Minibinder designs against a Knr4/Smi1-like domain-containing protein

The target is a Knr4/Smi1-like domain-containing protein from Gammaproteobacteria.

Target sequence: MEILEKLEKKYQIMLPKTYKRWFIEGGQKNDSFIGTDIDEPYLNELNDWAKELLEDSGSEYILPENAFVFAMHQGYQFMYFICDGHDDPEVWYYIEDEPMPVVKWKSFSDFIHESV

Starting minibinder, 69 residues: MDEEVRSRAKAIIRKYTSTPLSSEEEEREAYAAIIEELAELAEEFGISLIEVLSFKRFFFRYLLRFLLQ

Co-folded model of the target and the binder:
């Protein structure tokens, strides 16, 4: 709870209800995320790391101000959603050296179900 | 030359990390395998392992973090 409030304040966003519920219930502590930054202590750095990776890859994509990067795997791929008021947003995916990110899951709930 | 080393290092890293790691043991095994192959790559190009890892600096961050824990 405290970390989620800090993130919302830091990035001036409102995190989706599905993400907050999942995080509070301990979803980020699943063993399927070993090797992936998806929890403290690095969660609050992932937006910055994603911007660095995009620049290093030569992508012209600009991460929106209301984007929140919630996962980064081994420094070369990350997942994010747009904090635009939807409770269960689409999940975008980027992997280094690709020109653009793509929608990979229709919703954060779909991401949760695939990751179990 | 730099582009080839970076490209081959990228392929090596992805080979062992493209699927989810399911345990600390699998993570350790993946890093050991990556280090071995990156060392062979370094020898092939006559450079140090650290130089190879510098071409993949975002991955290097994860490797160092694991080794120092």
């Amino acid at each position: 709870m405290e970390i989620l409030e800090k993130l919302e304040k830091k990035y001036q966003i409102m995190l989706p209800k599905t993400y907050k519920r999942w995080f509070i219930e301990g979803g980020q502590k699943n063993d399927s995320f070993i090797g992936t930054d998806i929890d403290e202590p690095y969660l609050n750095e992932l937006n910055d790391w994603a911007k660095e990776l995009l620049e290093d890859s030569g992508s012209e994509y600009i991460l929106p101000e209301n984007a929140f990067v919630f996962a980064m795997h081994q420094g070369y791929q990350f997942m994010y959603f747009i904090c635009d008021g939807h409770d269960d947003p689409e999940v975008w995916y980027y992997i280094e050296d690709e020109p653009m990110p793509v929608v990979k899951w229709k919703s954060f709930s779909d991401f949760i179900h695939e990751s179990v | 030359m730099d582009e080839e080393v970076r490209s081959r290092a990228k392929a090596i890293i992805r080979k062992y990390t493209s699927t989810p790691l399911s345990s600390e043991e699998e993570e350790r095994e993946a890093y050991a395998a990556i280090i071995e192959e990156l060392a062979e790559l370094a020898e092939e190009f006559g450079i140090s392992l650290i130089e190879v890892l510098s071409f993949k600096r975002f991955f290097f961050r994860y490797l160092l973090r694991f080794l120092l824990q």

Nothing here is measured experimentally; all structures and binding effects are computational predictions.

Consider R57S, in helix 4 of the binder, where the arginine forms a salt bridge with target D56. Relative to the starting design, which is the incumbent, predicted affinity is sharply lowered. The variant cannot be placed reliably on the target, so there are no new contacts to read. Loss of the charge pair may contribute, but the cause is uncertain. The edit is dropped.

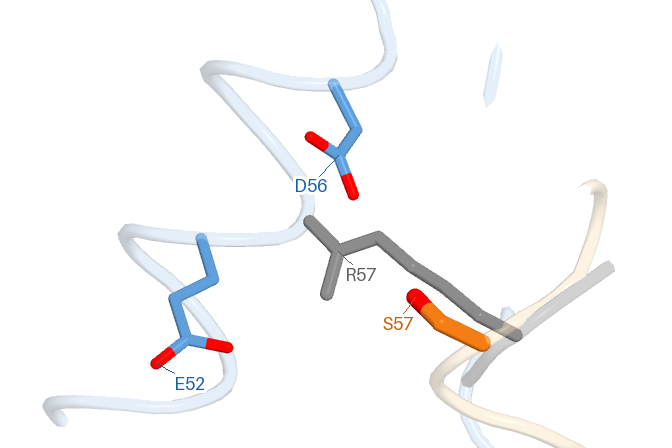
R57S beside target E52 and D56, with the old side chain in gray, the new one in orange and target residues in blue. In every panel, a dashed line is a polar contact in that particular model; only those that persist from model to model count as bonds in the text.

The next entry is F59M, at a helix 4 phenylalanine that only grazes target Q74. Relative to the incumbent, predicted binding deteriorates greatly. M59 makes no lasting contact, and although neighboring binder residues gain contacts, binder R6 loses its salt bridges to target D56, E96 and D97. The ring may support the binder's own fold, since its direct contact seems too slight to explain the result.

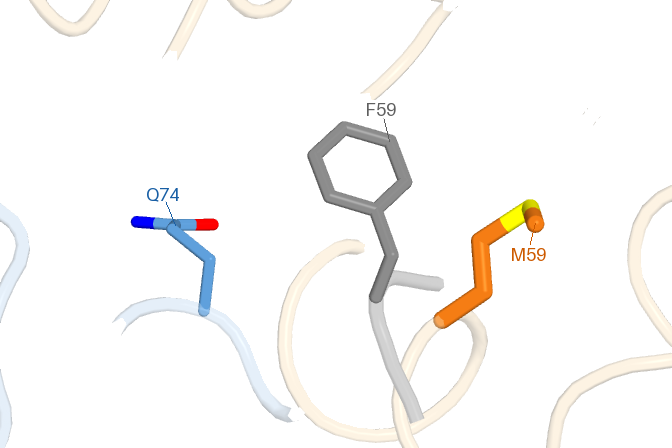
F59M, shown with target Q74.

R14A truncates a helix 1 arginine that lies against target Y76 and I95, forms a salt bridge with target E96 and hydrogen bonds to that residue's backbone. The edit is predicted to make the design bind far worse. No dependable binding mode emerges. Arginine probably serves two purposes here, with its long stem covering nonpolar surface and its charged tip engaging the acid, and alanine can serve neither.

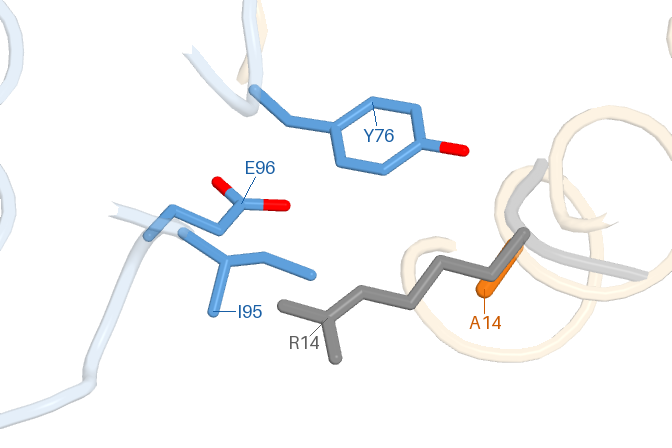
R14A with target Y76, I95 and E96, the variant laid onto the earlier design's pose.

Y31S replaces a helix 2 tyrosine that both rests on and hydrogen bonds to target Q74. With this edit applied, binding is expected to be reduced. S31 keeps no steady hold on the target and the binder shifts, its K10 gaining a salt bridge to target D56 while its R6 loses target E96 and D97. Serine has a hydroxyl too, but is probably too short to deliver it to the same place.

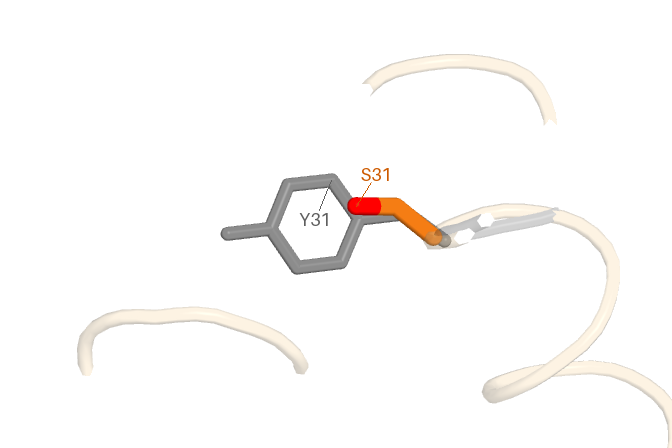
Y31S, with the old binder laid onto the new pose and no target residue near enough to draw.

F58Y adds a hydroxyl to a helix 4 ring that sits against target E52, L53, D56 and G75. Once the edit is made, the binder is predicted to grip more loosely than the incumbent does. Y58 hydrogen bonds to target E52 and touches W49, E52 and G75, but leaves L53 and D56, and binder R6 loses its salt bridges. The polar tip may draw the ring away from nonpolar packing that is worth more than the new bond.

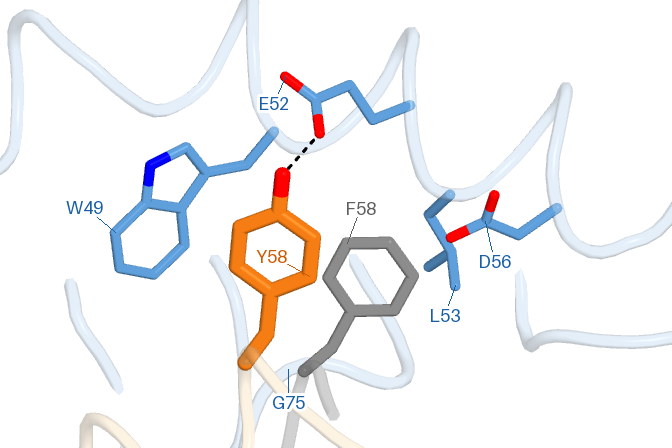
F58Y among target W49, E52, L53, D56 and G75.

E24V changes a helix 2 glutamate that has only marginal contact with target I34. With valine there, the design is predicted to rank below the incumbent as a binder. V24 is just as marginal, so the nonpolar side chain brings no real packing, and binder R6 loses its salt bridges to target D56, E96 and D97. The contacts at the edited position do not explain the decline.

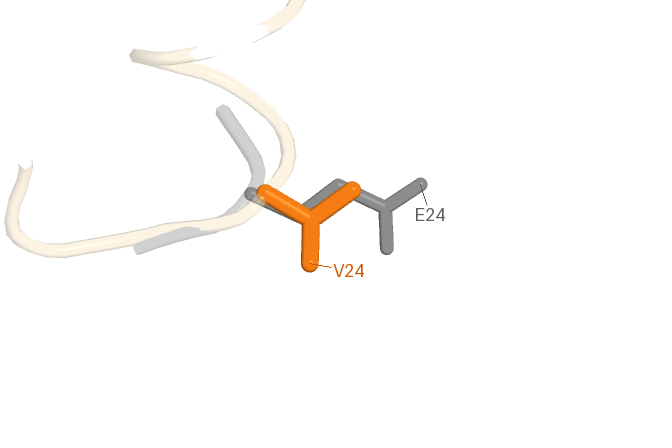
E24V, with no target residue close enough to be shown.

Consider K56F, in the loop just before helix 4, where the lysine forms a salt bridge with target E96. Computed affinity falls far below that of the incumbent. The variant has no trustworthy placement on the target. Target E96 also pairs with binder R6 and R14, and an uncharged aromatic ring is probably a poor partner for this acidic spot.

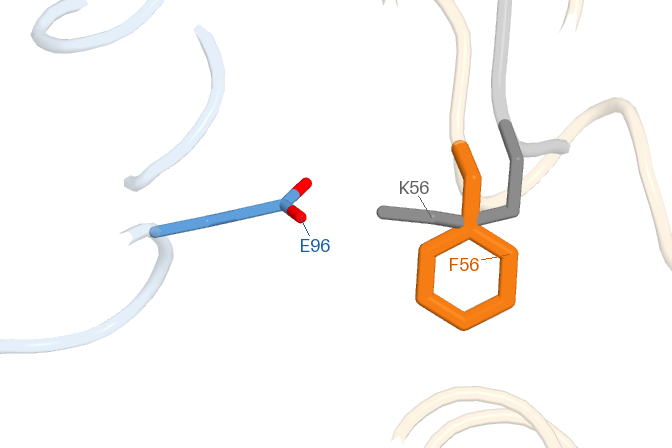
K56F, shown with target E96.

The entry for R65F concerns a helix 4 arginine that forms a salt bridge with target D37 and leans on target Y42. Modelled binding deteriorates severely. F65 finds no stable contact, even with the tyrosine, while binder R6 loses target E96 and D97. The likely reading is that this position needs a positive charge, for which a ring is no substitute.

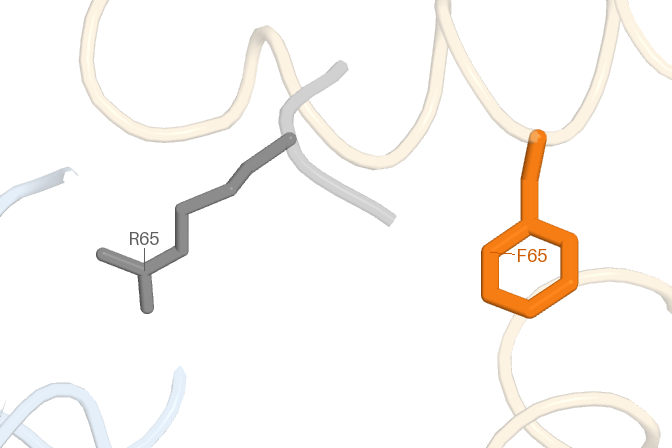
R65F, with the old binder laid onto the new pose and no target residue within drawing range.

Y31M puts a flexible, nonpolar side chain in place of the tyrosine that packs against and hydrogen bonds to target Q74. In the prediction, this makes the design bind far worse. M31 still touches target Q74 but has no hydrogen bond to it, and the contacts of helix 1 rearrange. Taken with Y31S, this suggests that the site wants reach and a polar tip together, though it does not explain why methionine fares worse than serine.

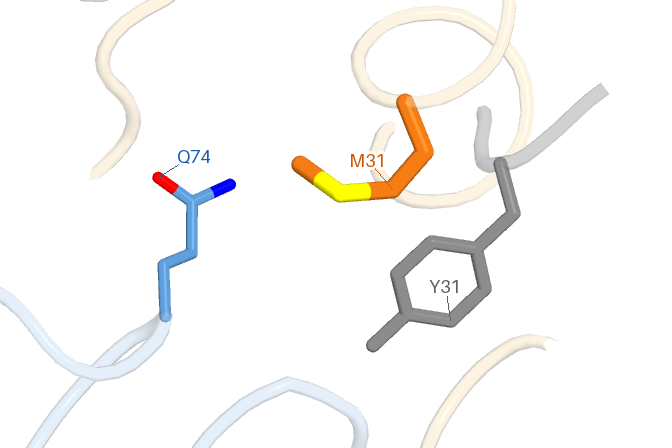
Y31M next to target Q74.

R65S places a small polar residue where the arginine pairs with target D37 and contacts target Y42. With it applied, predicted binding is greatly reduced. The binder settles into no convincing pose. Serine and phenylalanine differ widely in size and polarity yet both fare badly, which points to the missing charge as the shared cause. The starting design remains the incumbent.

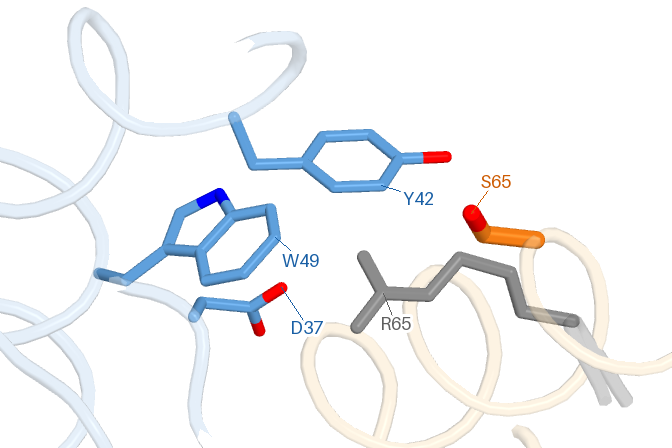
R65S with target D37, Y42 and W49.

E27Q removes the charge from a helix 2 glutamate that lies against target I34, while keeping its shape. Once this edit is made, the binder is expected to grip more tightly than the incumbent does. Q27 retains the same contact, and binder T17 gains packing against target Y76. A neutral amide is plausibly easier than a carboxylate to hold beside a nonpolar residue on an acidic target. E27Q is carried forward.

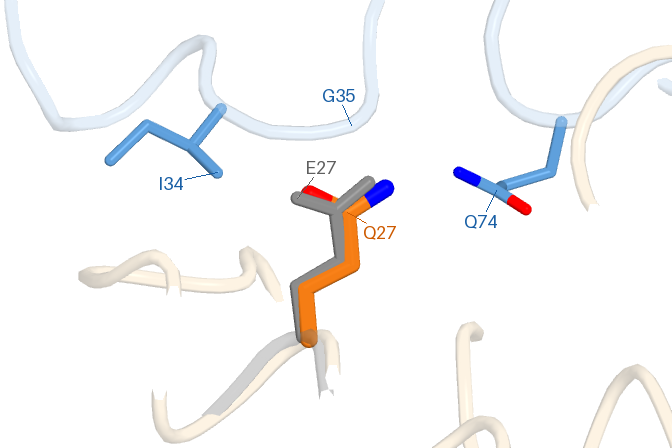
E27Q alongside target I34, G35 and Q74.

R57S is now made on the E27Q incumbent, where the arginine still forms its salt bridge with target D56. With the edit, the design ranks far below the incumbent in predicted binding. This time a pose is available, in which S57 hydrogen bonds to target D56 through both side chain and backbone. Binder F58 gains contacts, but binder R6 loses target E96 and D97, and binder K10 comes off target E96. Serine may pull helix 4 into an arrangement that costs helix 1 its hold.

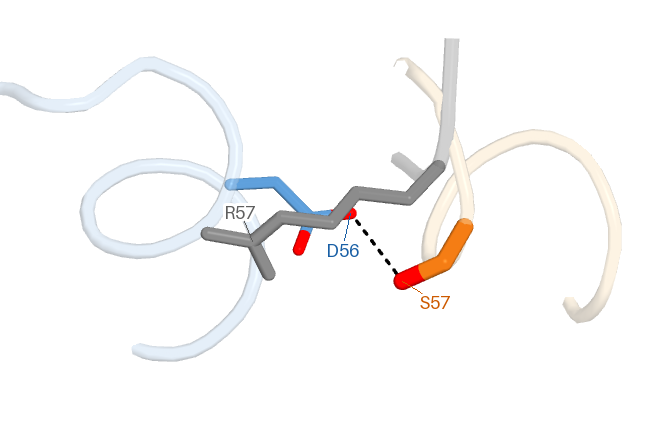
R57S with target D56, the old binder laid onto the new pose.

Consider F58L, which exchanges the ring lying on target E52, L53, D56 and G75 for a smaller aliphatic group. Relative to the incumbent, predicted affinity is raised. L58 keeps target E52, L53 and G75 and trades D56 for W49. Binder Y62 also reaches target W49, and binder R57 gains a salt bridge to target E52. Unlike tyrosine, leucine stays nonpolar and keeps target L53, and its compactness may let helix 4 seat better. The incumbent now carries E27Q and F58L.

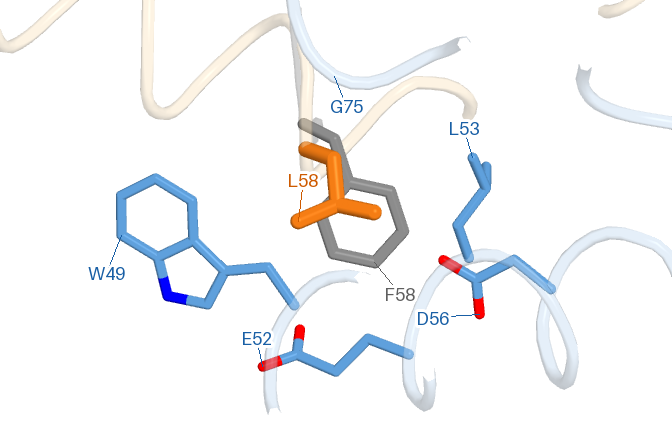
F58L among target W49, E52, L53, D56 and G75.

The next entry is I13A, which shortens a helix 1 isoleucine resting against target Y76. Predicted binding deteriorates by a wide margin. A13 no longer holds the target, binder T17 loses its hydrogen bond to target Y76, and binder R14 loses its bond to the backbone of target E96. The isoleucine's bulk probably both covers the target ring and steadies the polar contacts around it. The edit is not kept.

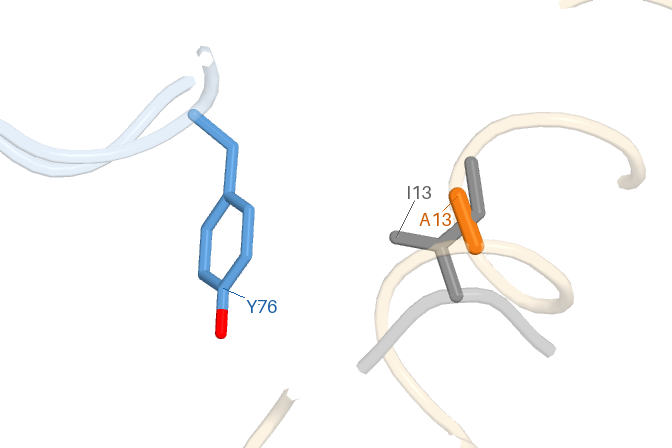
I13A, shown with target Y76.

L21F enlarges a leucine in the loop between helices 1 and 2 that only brushes target D31, I34 and G35. The edit is computed to make the design bind better. F21 packs against target I34, G35 and Q74, and its backbone hydrogen bonds to the backbone of target I34. The larger ring seems to fill space that leucine leaves open, which may position the loop for that bond. L21F joins E27Q and F58L in the incumbent.

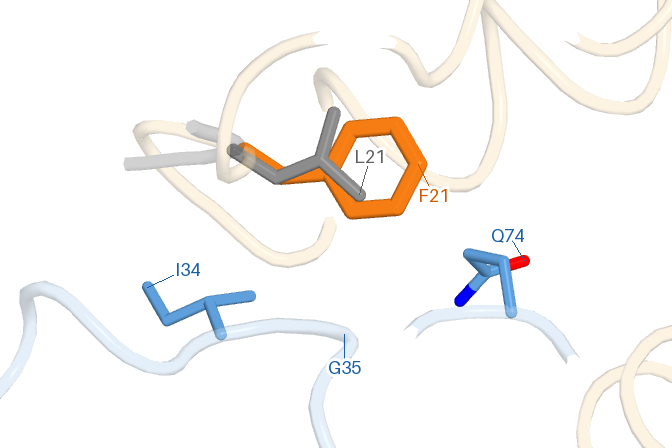
L21F with target I34, G35 and Q74.

R57A removes an arginine that, in this incumbent, lies against target E52 and forms salt bridges with target E52 and D56. With the edit applied, predicted binding is roughly maintained. A57 has no persistent contact, and binder Y62 loses its packing against target M72. These salt bridges thus appear dispensable here. The earlier losses with R57S may reflect serine itself, which favors helices less than alanine does, or the absence of F58L and L21F from those designs. The incumbent keeps R57.

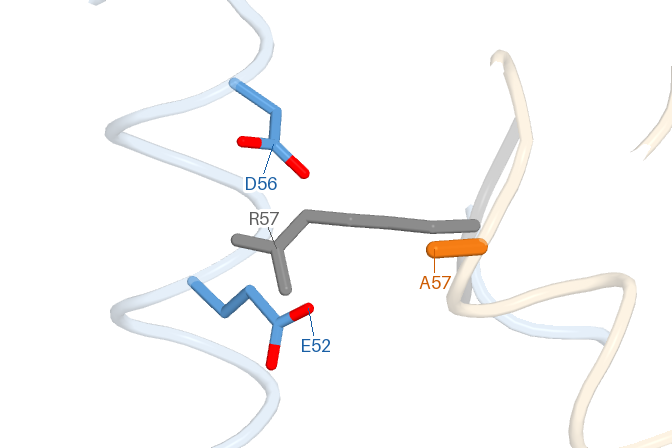
R57A beside target E52 and D56.

Y62W alters a helix 4 tyrosine that nestles among target D37, W49, M72, Q74 and G75, hydrogen bonding to D37 and to the backbone of M72. Once it is made, the modelled binder grips far more loosely than the incumbent does. W62 touches target G35, T36, D37 and Q74 and hydrogen bonds to Q74, but the original bonds are gone, and binder L58 loses target W49. The indole is probably too bulky for this niche and lacks the hydroxyl that suits it.

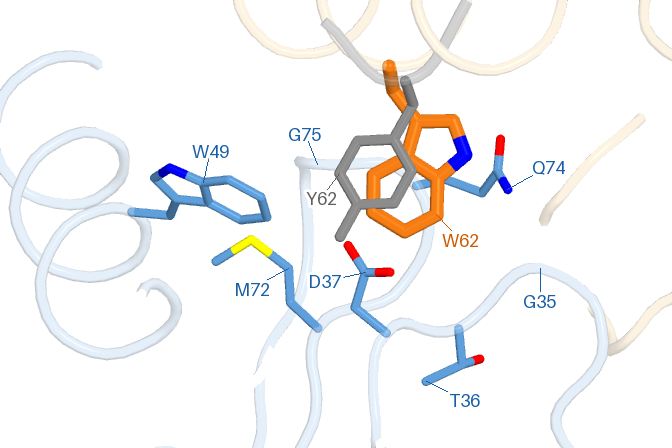
Y62W amid target G35, T36, D37, W49, M72, Q74 and G75.

R65K substitutes another basic residue for the arginine that engages target D37 and Y42. With it, the design is predicted to rank alongside the incumbent as a binder. K65 preserves the salt bridge to target D37 and lies against target Y42 and W49. Set against R65F and R65S, this suggests that a positive charge on a long side chain is what counts, and that either residue supplies it. The incumbent is unchanged.

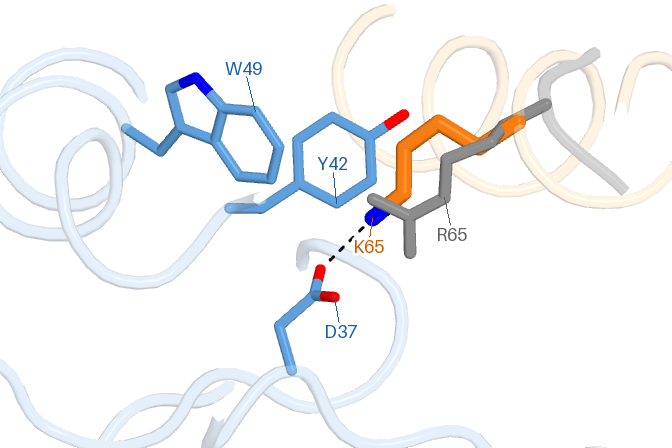
R65K with target D37, Y42 and W49.

Consider S18H, in the loop after helix 1, where the serine makes only glancing contact with target Y76. Computed affinity is neither appreciably raised nor lowered. H18 hydrogen bonds through its backbone to target Y76 and Q77, while packing is lost between binder R57 and target E52 and between binder Y62 and target M72. The gains and losses may cancel, and the imidazole has no evident role of its own. The edit is not carried forward.

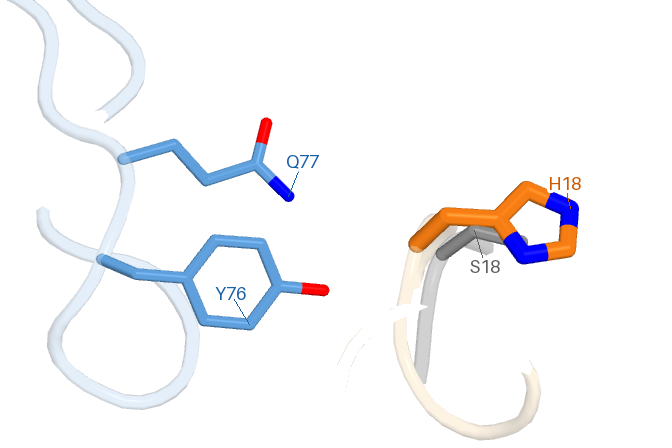
S18H next to target Y76 and Q77.

The best design overall carries L21F, E27Q and F58L. It is predicted to bind far better than the starting design, and its interface is modelled with confidence.

Final sequence: MDEEVRSRAKAIIRKYTSTPFSSEEEQREAYAAIIEELAELAEEFGISLIEVLSFKRLFFRYLLRFLLQ

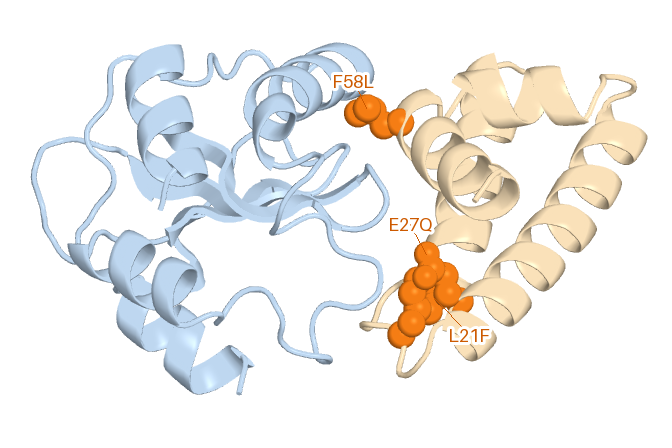
The whole final complex, with the target in pale blue, the binder in pale orange and the side chains changed by L21F, E27Q and F58L as orange spheres.

The predictions favor a binder that meets this target's acids with long, positively charged side chains. Binder R6, K10, R14 and K56 gather around target E96 and D97, and replacing R14 or K56 is very costly. R6 and K10 are not edited, although R6 loses salt bridges in many of the poorer designs. Binder position 65 wants arginine or lysine opposite target D37. Position 57 can give up its charge to alanine in the final background, but serine fares badly in both earlier ones.

Between the charged patches, the predictions favor closely sized packing. Binder I13 supplies nonpolar bulk against target Y76, with T17 hydrogen bonding alongside. Binder position 21 prefers phenylalanine to leucine against target I34, G35 and Q74, whereas position 58 prefers leucine to either ring tried, against target W49 and L53. Tyrosine is favored at binder positions 31 and 62, where it both packs and hydrogen bonds, and glutamine is favored over glutamate at 27. The changes to avoid are removing the charge at binder positions 14, 56 or 65, shrinking 13, adding a hydroxyl at 58 and enlarging 62. Slight contact does not make a position safe to edit either, since both F59M and E24V weaken predicted binding.